Researcher: A phenylalanine sits one residue from the end of our target, the co-chaperone DjlA N-terminal domain-containing protein from Lachnospiraceae. How does the nanobody meet the surface around it?

Target: MDANKEWMKDPALTGIDKAKLSFLEKLFMQSASIDMSNQKEMLPFLLSLSKLSRENNISFDKEEITLIYSILQKYSSKEDIAKMEKISSAFHFQ

Starting nanobody: EVQLLESGGGEVQPGGSLRLSCAASGSSFIVPMSSWYRQAPGKQREWVSTILANGLTFYAESVKGRFTISRDNAKNTLYLQMSSLRAEDTAVYYCARLTNPPGRLLFFSEYWGQGTLVTVKP

A model of the two together, with the target as the first chain:
Amino acid sequence: MDANKEWMKDPALTGIDKAKLSFLEKLFMQSASIDMSNQKEMLPFLLSLSKLSRENNISFDKEEITLIYSILQKYSSKEDIAKMEKISSAFHFQ
Amino acid sequence: EVQLLESGGGEVQPGGSLRLSCAASGSSFIVPMSSWYRQAPGKQREWVSTILANGLTFYAESVKGRFTISRDNAKNTLYLQMSSLRAEDTAVYYCARLTNPPGRLLFFSEYWGQGTLVTVKP
């Protein structure tokens, strides 16, 4: 839990809106409780993500995502990175 | 703006097959999710199937093994192949598409078609 907060404090992220970083933090916390191999959990999670980002006007440009991902690699386990890659692949973020 | 048009509905005998199409006109948006829904008379709209941008597919339990979702990105068209049709599959079928513009991530818009009727004779 507290390890996710450390990535948000990285000085490289000072140019990114804190509301957008907080949204990603909540997403990471929610994803930790979901079995991404379970179809009954994965699809509702992805639908919820799309609804929340629309309702909160949260979006990222490509430069922001690239920077955030590079920072997350410094603070995250390989298992957590693999989850992030599954979400990215599902939505074609790359 | 994106316009979605379903086709391929009609009357069929129990056990028969139909292929529904959903053609999108307009933009070159990224499409993270494409789905089929259906609504029988007097009932709430229910989810049928979803295909994600990476090709993963999901199905409602009631249609697993009988329906197959697919897409042709070159034609900007979503398909639903329906087999072993039953009377309870009778409904208006709708396609839905979640899109985002190129160069902007997590900026989603949702589009719906007007529906195509599938009738499975009793």

Modeller: Every structure and outcome here comes from comparing predicted interfaces, not from measurement. Numbering is sequential along each chain. That residue, target Phe93, joins Phe60 against the binder's CDR3 loop. CDR1 and CDR2 cover target Leu43, Leu46, Leu47 and the stretch from Ser89 to His92.

Researcher: What does the first trial, Leu98Thr in CDR3, do?

Modeller: Predicted affinity is lower. Leucine only grazes target Ser50 and Arg54, and the threonine variant cannot be placed reliably, so contacts leave the loss unexplained.

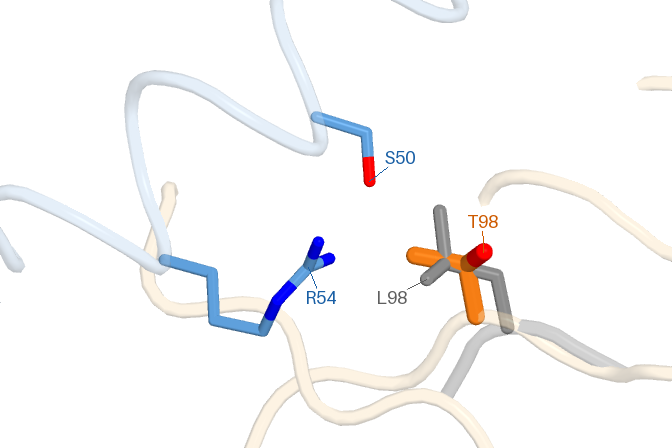
Leu98Thr near target Ser50 and Arg54, with the old side chain gray, the new one orange and target residues blue. Dashes in these pictures mark polar contacts in a single prediction; some don't hold up in repeat predictions, and the text doesn't count them.

Researcher: And Leu105Phe with Leu106Phe, also in CDR3?

Modeller: A large predicted gain, and both carry forward. Binder residue 105 keeps its backbone hydrogen bond to target Phe60 and adds packing against Phe60, Asp61 and Lys62. Residue 106, already against target Phe60 and Phe93, now reaches Phe23, Leu24, Leu27 and Leu49. The rings probably fill this hydrophobic surface better, although CDR2 loses some contact with target Ala90. Neither swap can take sole credit.

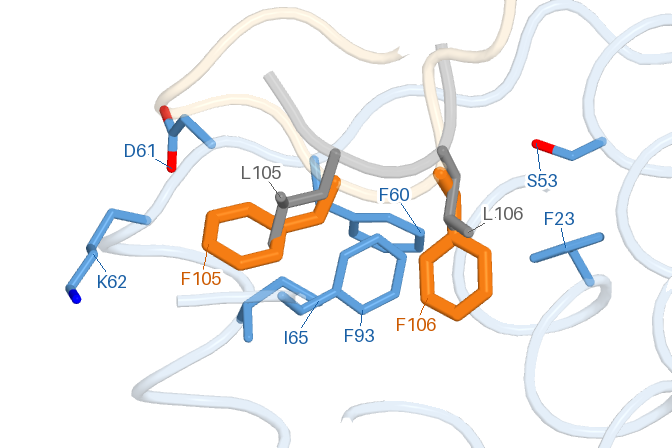
Leu105Phe and Leu106Phe among target Phe23, Phe60, Ile65 and Phe93.

Researcher: What about neighboring Arg104Tyr?

Modeller: Predicted binding is much weaker than for the best design so far. Arginine hydrogen-bonds to target Ser59, while tyrosine yields no dependable pose. A rigid ring may be unable to reproduce that reach.

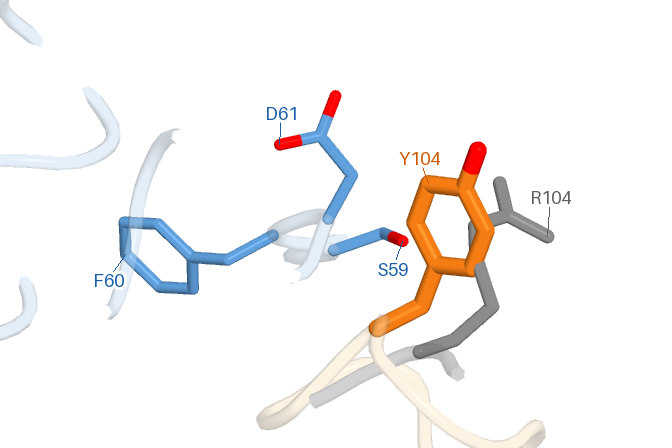
Arg104Tyr overlaid on the earlier pose, near target Ser59, Phe60 and Asp61.

Researcher: Suppose Ile30Asp in CDR1 comes with Asn100Trp in CDR3?

Modeller: The calculation strongly disfavors the pair. Binder Ile30 has no consistent contact, and Asn100 just brushes target Phe93. With the variant's placement uncertain, neither the added charge nor the added bulk can be singled out.

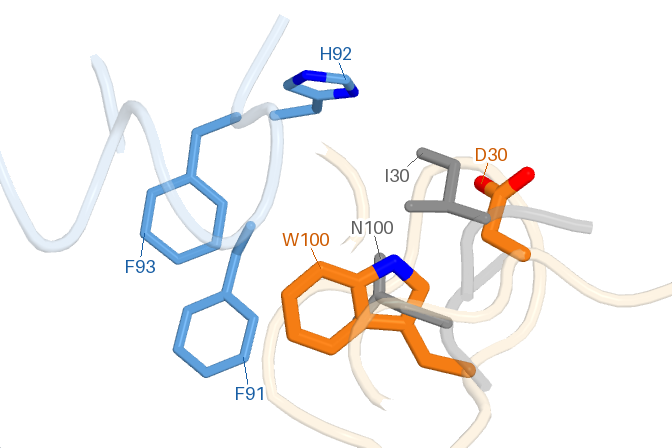
Ile30Asp and Asn100Trp with target Phe91, His92 and Phe93.

Researcher: How does Leu98Ile fare?

Modeller: It brings a predicted loss. In the best design so far, leucine rests against target Ser50 and Arg54, which isoleucine hardly reaches. Binder Met33 also loses target Leu46, and binder Phe106 loses target Leu24. The two side chains are isomers, so shape seems to matter.

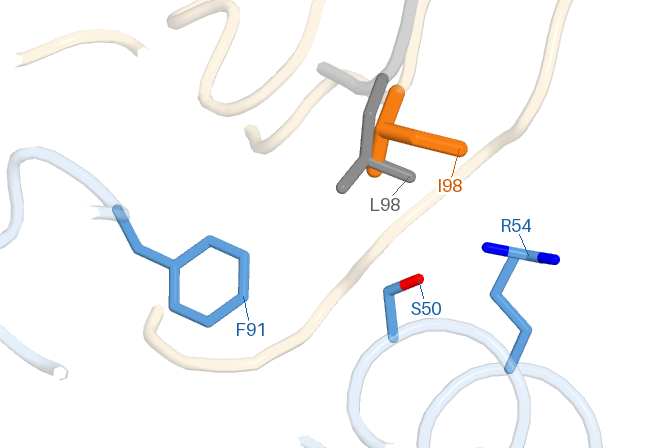
Leu98Ile beside target Ser50, Arg54 and Phe91.

Researcher: What happens with Ala53Gly in CDR2?

Modeller: Predicted affinity is much higher, and the swap is kept. Alanine leans on target His92. Glycine gives that up, but both it and binder Asn54 form backbone hydrogen bonds with target Ala90. Removing the methyl group plausibly lets the loop settle against the end of that helix. Binder Asn100 also gains packing with target Phe93.

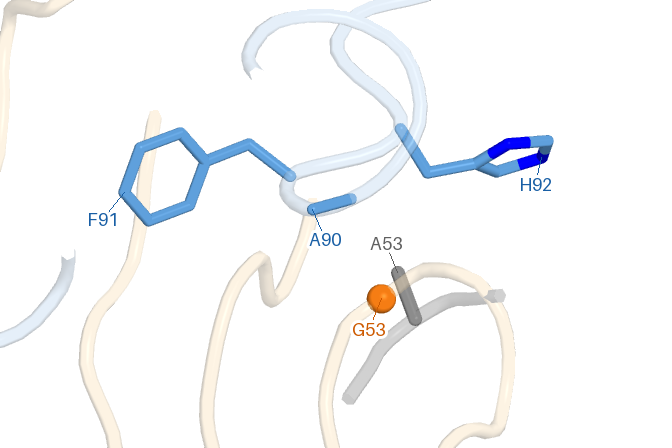
Ala53Gly beside target Ala90, Phe91 and His92.

Researcher: And Arg104Ser?

Modeller: A large predicted loss, with no trustworthy pose. Serine can form hydrogen bonds, but is probably too short to replace arginine's bond to target Ser59.

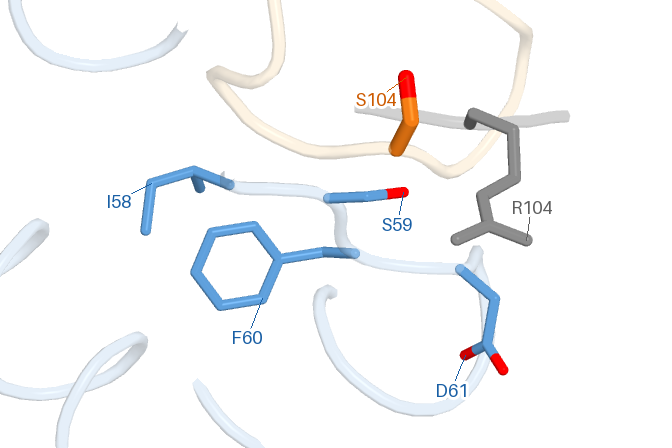
Arg104Ser overlaid on the earlier pose, along target Ile58 to Asp61.

Researcher: What does Gly103Gln do in CDR3?

Modeller: It is heavily disfavored by the calculation. Glycine skims target Phe60, Asp61 and Lys62, whereas glutamine makes a backbone hydrogen bond with target Gln94. That bond doesn't explain a loss; perhaps the loop needs glycine's backbone freedom.

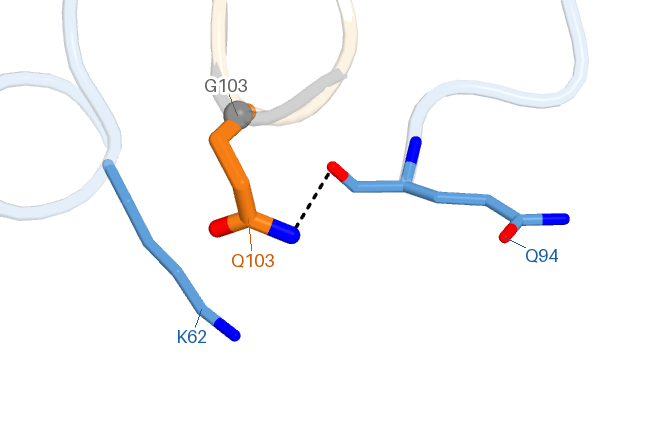
Gly103Gln with target Lys62 and Gln94.

Researcher: How about Pro32Tyr in CDR1?

Modeller: Predicted binding is far weaker. Tyrosine keeps proline's contact with target Phe91 and adds a hydrogen bond to Ser88, but the binder shifts. Its Gly53 loses the bond to target Ala90, and its Leu98 and Asn100 lose packing. Accommodating the ring seems to cost more than it brings.

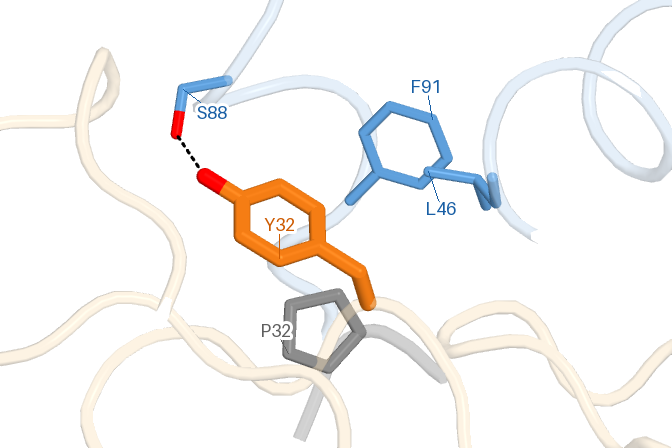
Pro32Tyr near target Leu46, Ser88 and Phe91, with the old binder overlaid on the new pose.

Researcher: And Phe107Asn in CDR3?

Modeller: Predicted binding is stronger, making this the best design so far. Both side chains lie against target Ser59, but asparagine also hydrogen-bonds to it. An amide likely suits this polar spot better than a hydrophobic ring.

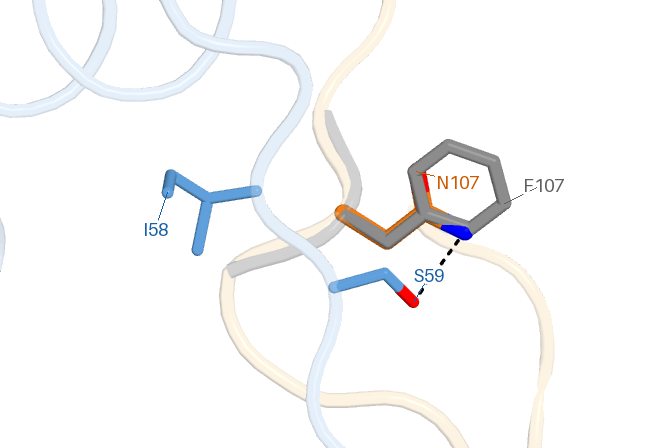
Phe107Asn beside target Ile58 and Ser59.

Researcher: What comes of Phe106Ile?

Modeller: Predicted affinity is much lower. Isoleucine retains target Phe23, Phe60, Phe93 and the backbone bond to Ser53, but no longer reaches Leu27, Leu49 or Phe91. This trial isolates position 106 and suggests that its pocket needs the full ring.

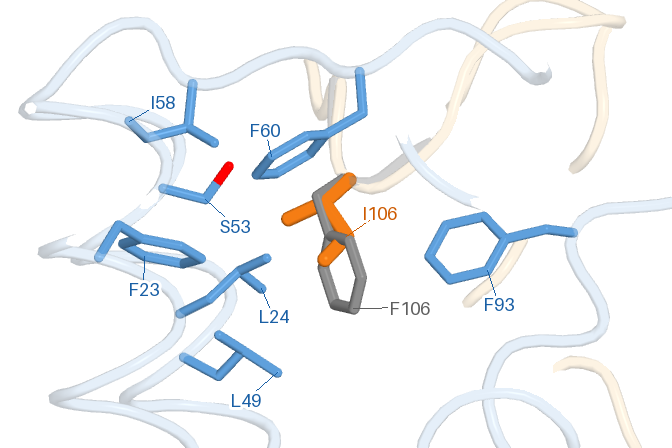
Phe106Ile among target Phe23, Leu49, Phe60 and Phe93.

Researcher: And Ser109Val, further along CDR3?

Modeller: The predicted loss is large. Serine makes only glancing contact with target Arg54, and the valine variant has no reliable placement, so the contacts offer no clear cause.

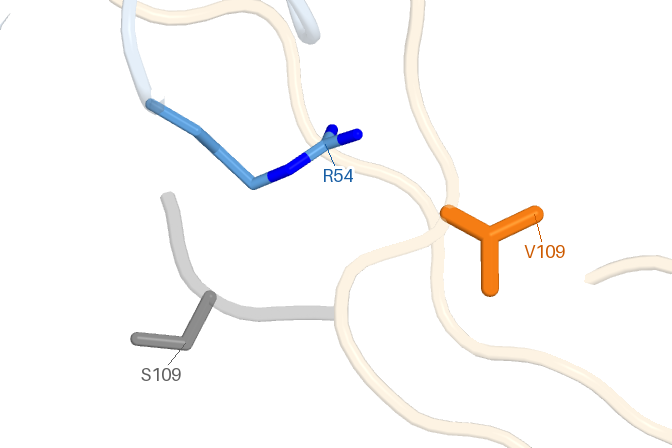
Ser109Val overlaid on the earlier pose, near target Arg54.

Researcher: What if Gly53Val and Phe106Thr come together?

Modeller: Predicted binding is much weaker, and the pose is uncertain. Valine could crowd the backbone bond to target Ala90, and threonine could underfill the pocket around target Phe60, but this trial cannot separate them.

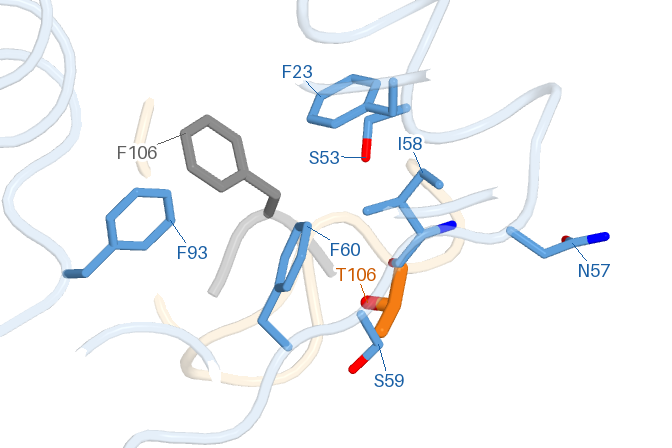
Phe106Thr overlaid on the earlier pose, among target Phe23, Phe60 and Phe93.

Researcher: How does Asn100Thr compare?

Modeller: Predicted affinity is about the same, so asparagine stays. Either small polar side chain sits against target Phe93.

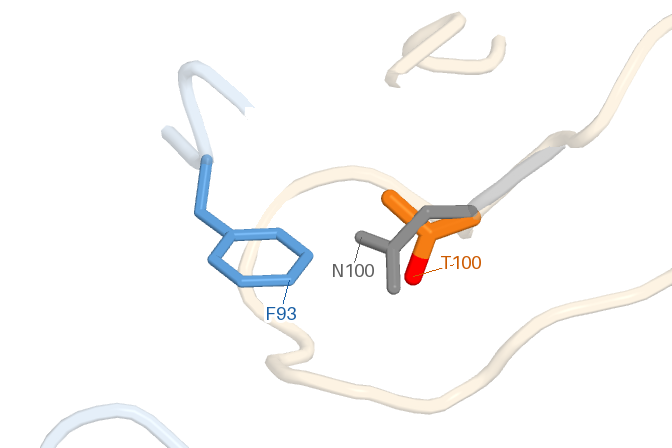
Asn100Thr beside target Phe93.

Researcher: And Asn100Ser with Phe108Leu, both in CDR3?

Modeller: The calculation has no real preference, and neither is kept. Serine has less contact with target Phe93. Leucine holds target Ser50, Arg54 and Phe93 but drops Ser53 and Phe91. New packing elsewhere, including binder Met33 against target Phe91, may compensate.

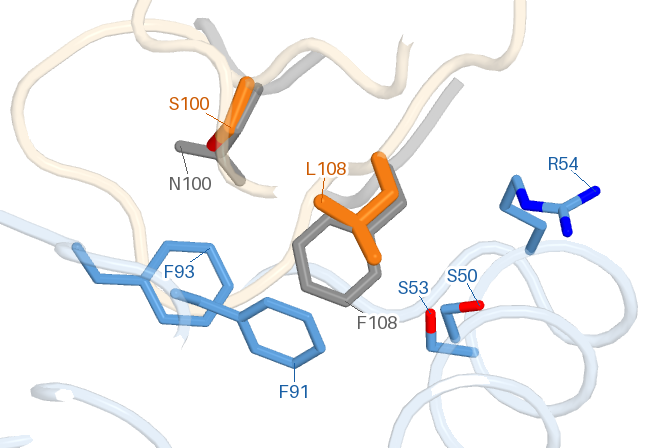
Asn100Ser and Phe108Leu with target Ser50, Arg54, Phe91 and Phe93.

Researcher: What about Glu110Thr in CDR3?

Modeller: Predicted binding is essentially unchanged, and glutamate stays. Its salt bridge with target Arg54 becomes a hydrogen bond while the packing persists, so the charge appears dispensable.

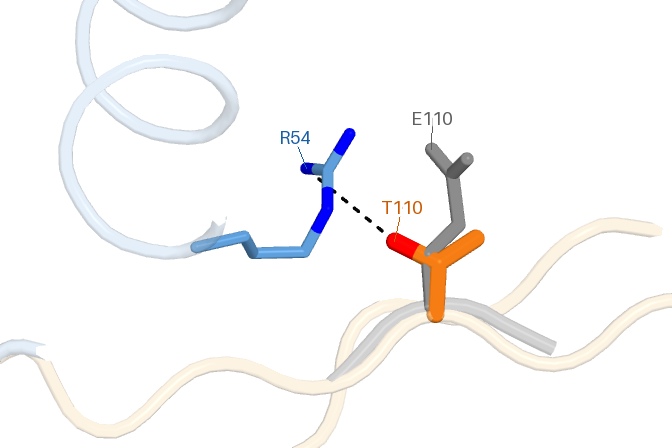
Glu110Thr beside target Arg54.

Researcher: And Leu98Tyr?

Modeller: The calculation sharply disfavors it. Leucine rests on target Ser50, while tyrosine only grazes Ser50 and Arg54. Binder Asn107 gains hydrogen bonds, but Met33, Asn100 and Phe106 lose contact with target Leu46, Phe93 and Leu27, respectively. Leucine's shape may support the surrounding packing.

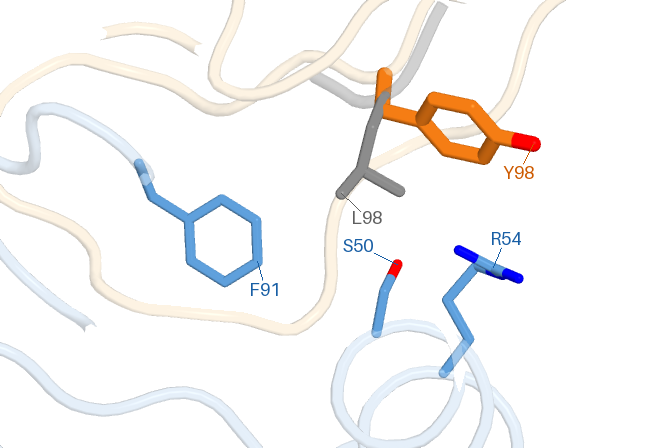
Leu98Tyr near target Ser50, Arg54 and Phe91.

Researcher: What does Pro32Ala do?

Modeller: There is no clear predicted gain or loss, so proline remains. Alanine also meets target Phe91, suggesting that compactness matters more here than proline's rigidity.

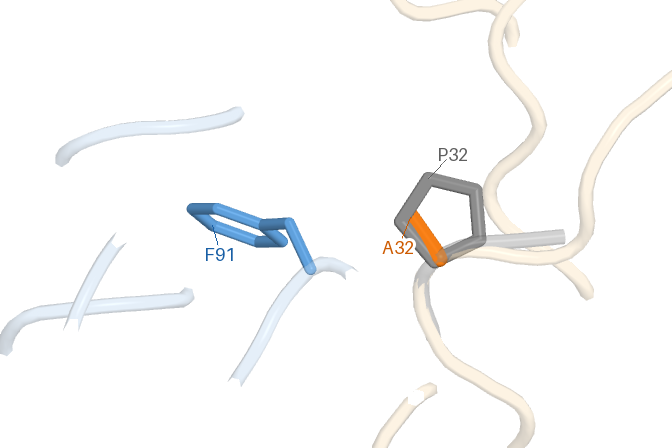
Pro32Ala beside target Phe91.

Researcher: And Leu52Gln in CDR2?

Modeller: Predicted affinity is far lower. Leucine nestles against target Leu46 and Ala90, whereas glutamine gives no credible pose. A polar amide is probably a poor match for that nonpolar patch.

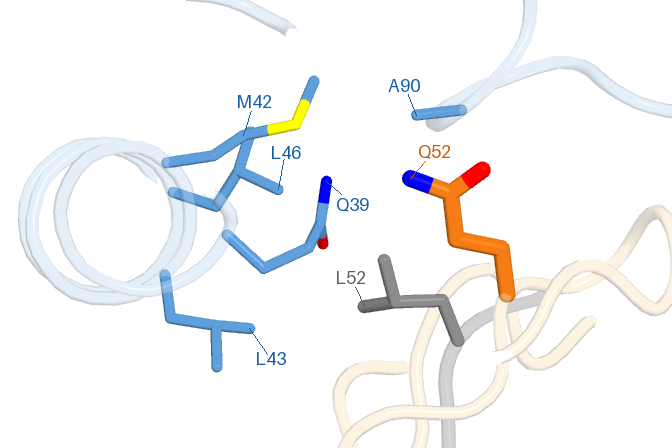
Leu52Gln near target Met42, Leu43, Leu46 and Ala90.

Researcher: Which design ranks highest overall?

Modeller: The one carrying Ala53Gly, Leu105Phe, Leu106Phe and Phe107Asn. Its predicted binding is far stronger than the starting nanobody's, and its interface is modelled with confidence.

Final sequence: EVQLLESGGGEVQPGGSLRLSCAASGSSFIVPMSSWYRQAPGKQREWVSTILGNGLTFYAESVKGRFTISRDNAKNTLYLQMSSLRAEDTAVYYCARLTNPPGRFFNFSEYWGQGTLVTVKP

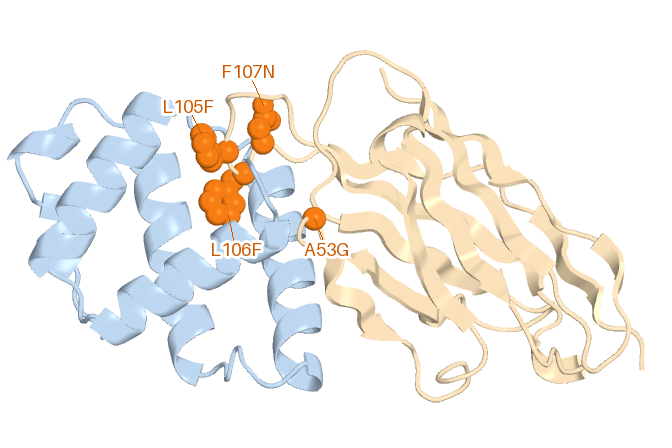
The final complex, with the target pale blue, the binder pale orange and side chains that differ from the start as orange spheres.

Researcher: So what does this target want from a binder?

Modeller: The predictions favor an aromatic CDR3 core with polar flanks. Binder Phe106 fills the pocket lined by target Phe23, Leu27, Leu49, Phe60 and Phe93. Beside it, binder Phe105 pairs its backbone with target Phe60, though its ring's own contribution is not isolated. Binder Arg104 and Asn107 both hydrogen-bond to target Ser59.

In CDR2, they favor hydrophobic Leu52 against target Leu46, and glycine at 53 for a backbone bond to target Ala90. Elsewhere on the binder they prefer leucine at 98 and compact residues at 32, 103 and 109. Positions 100 and 110 accept threonine, and 108 accepts leucine, at least alongside Ser100.

The calculations argue against shrinking binder residue 106, making 52 polar, putting a large ring at 32, or exchanging Arg104 or Leu98 for any of the alternatives tried. An added hydrogen bond is no guarantee of a predicted gain, particularly when the packing around it is disturbed.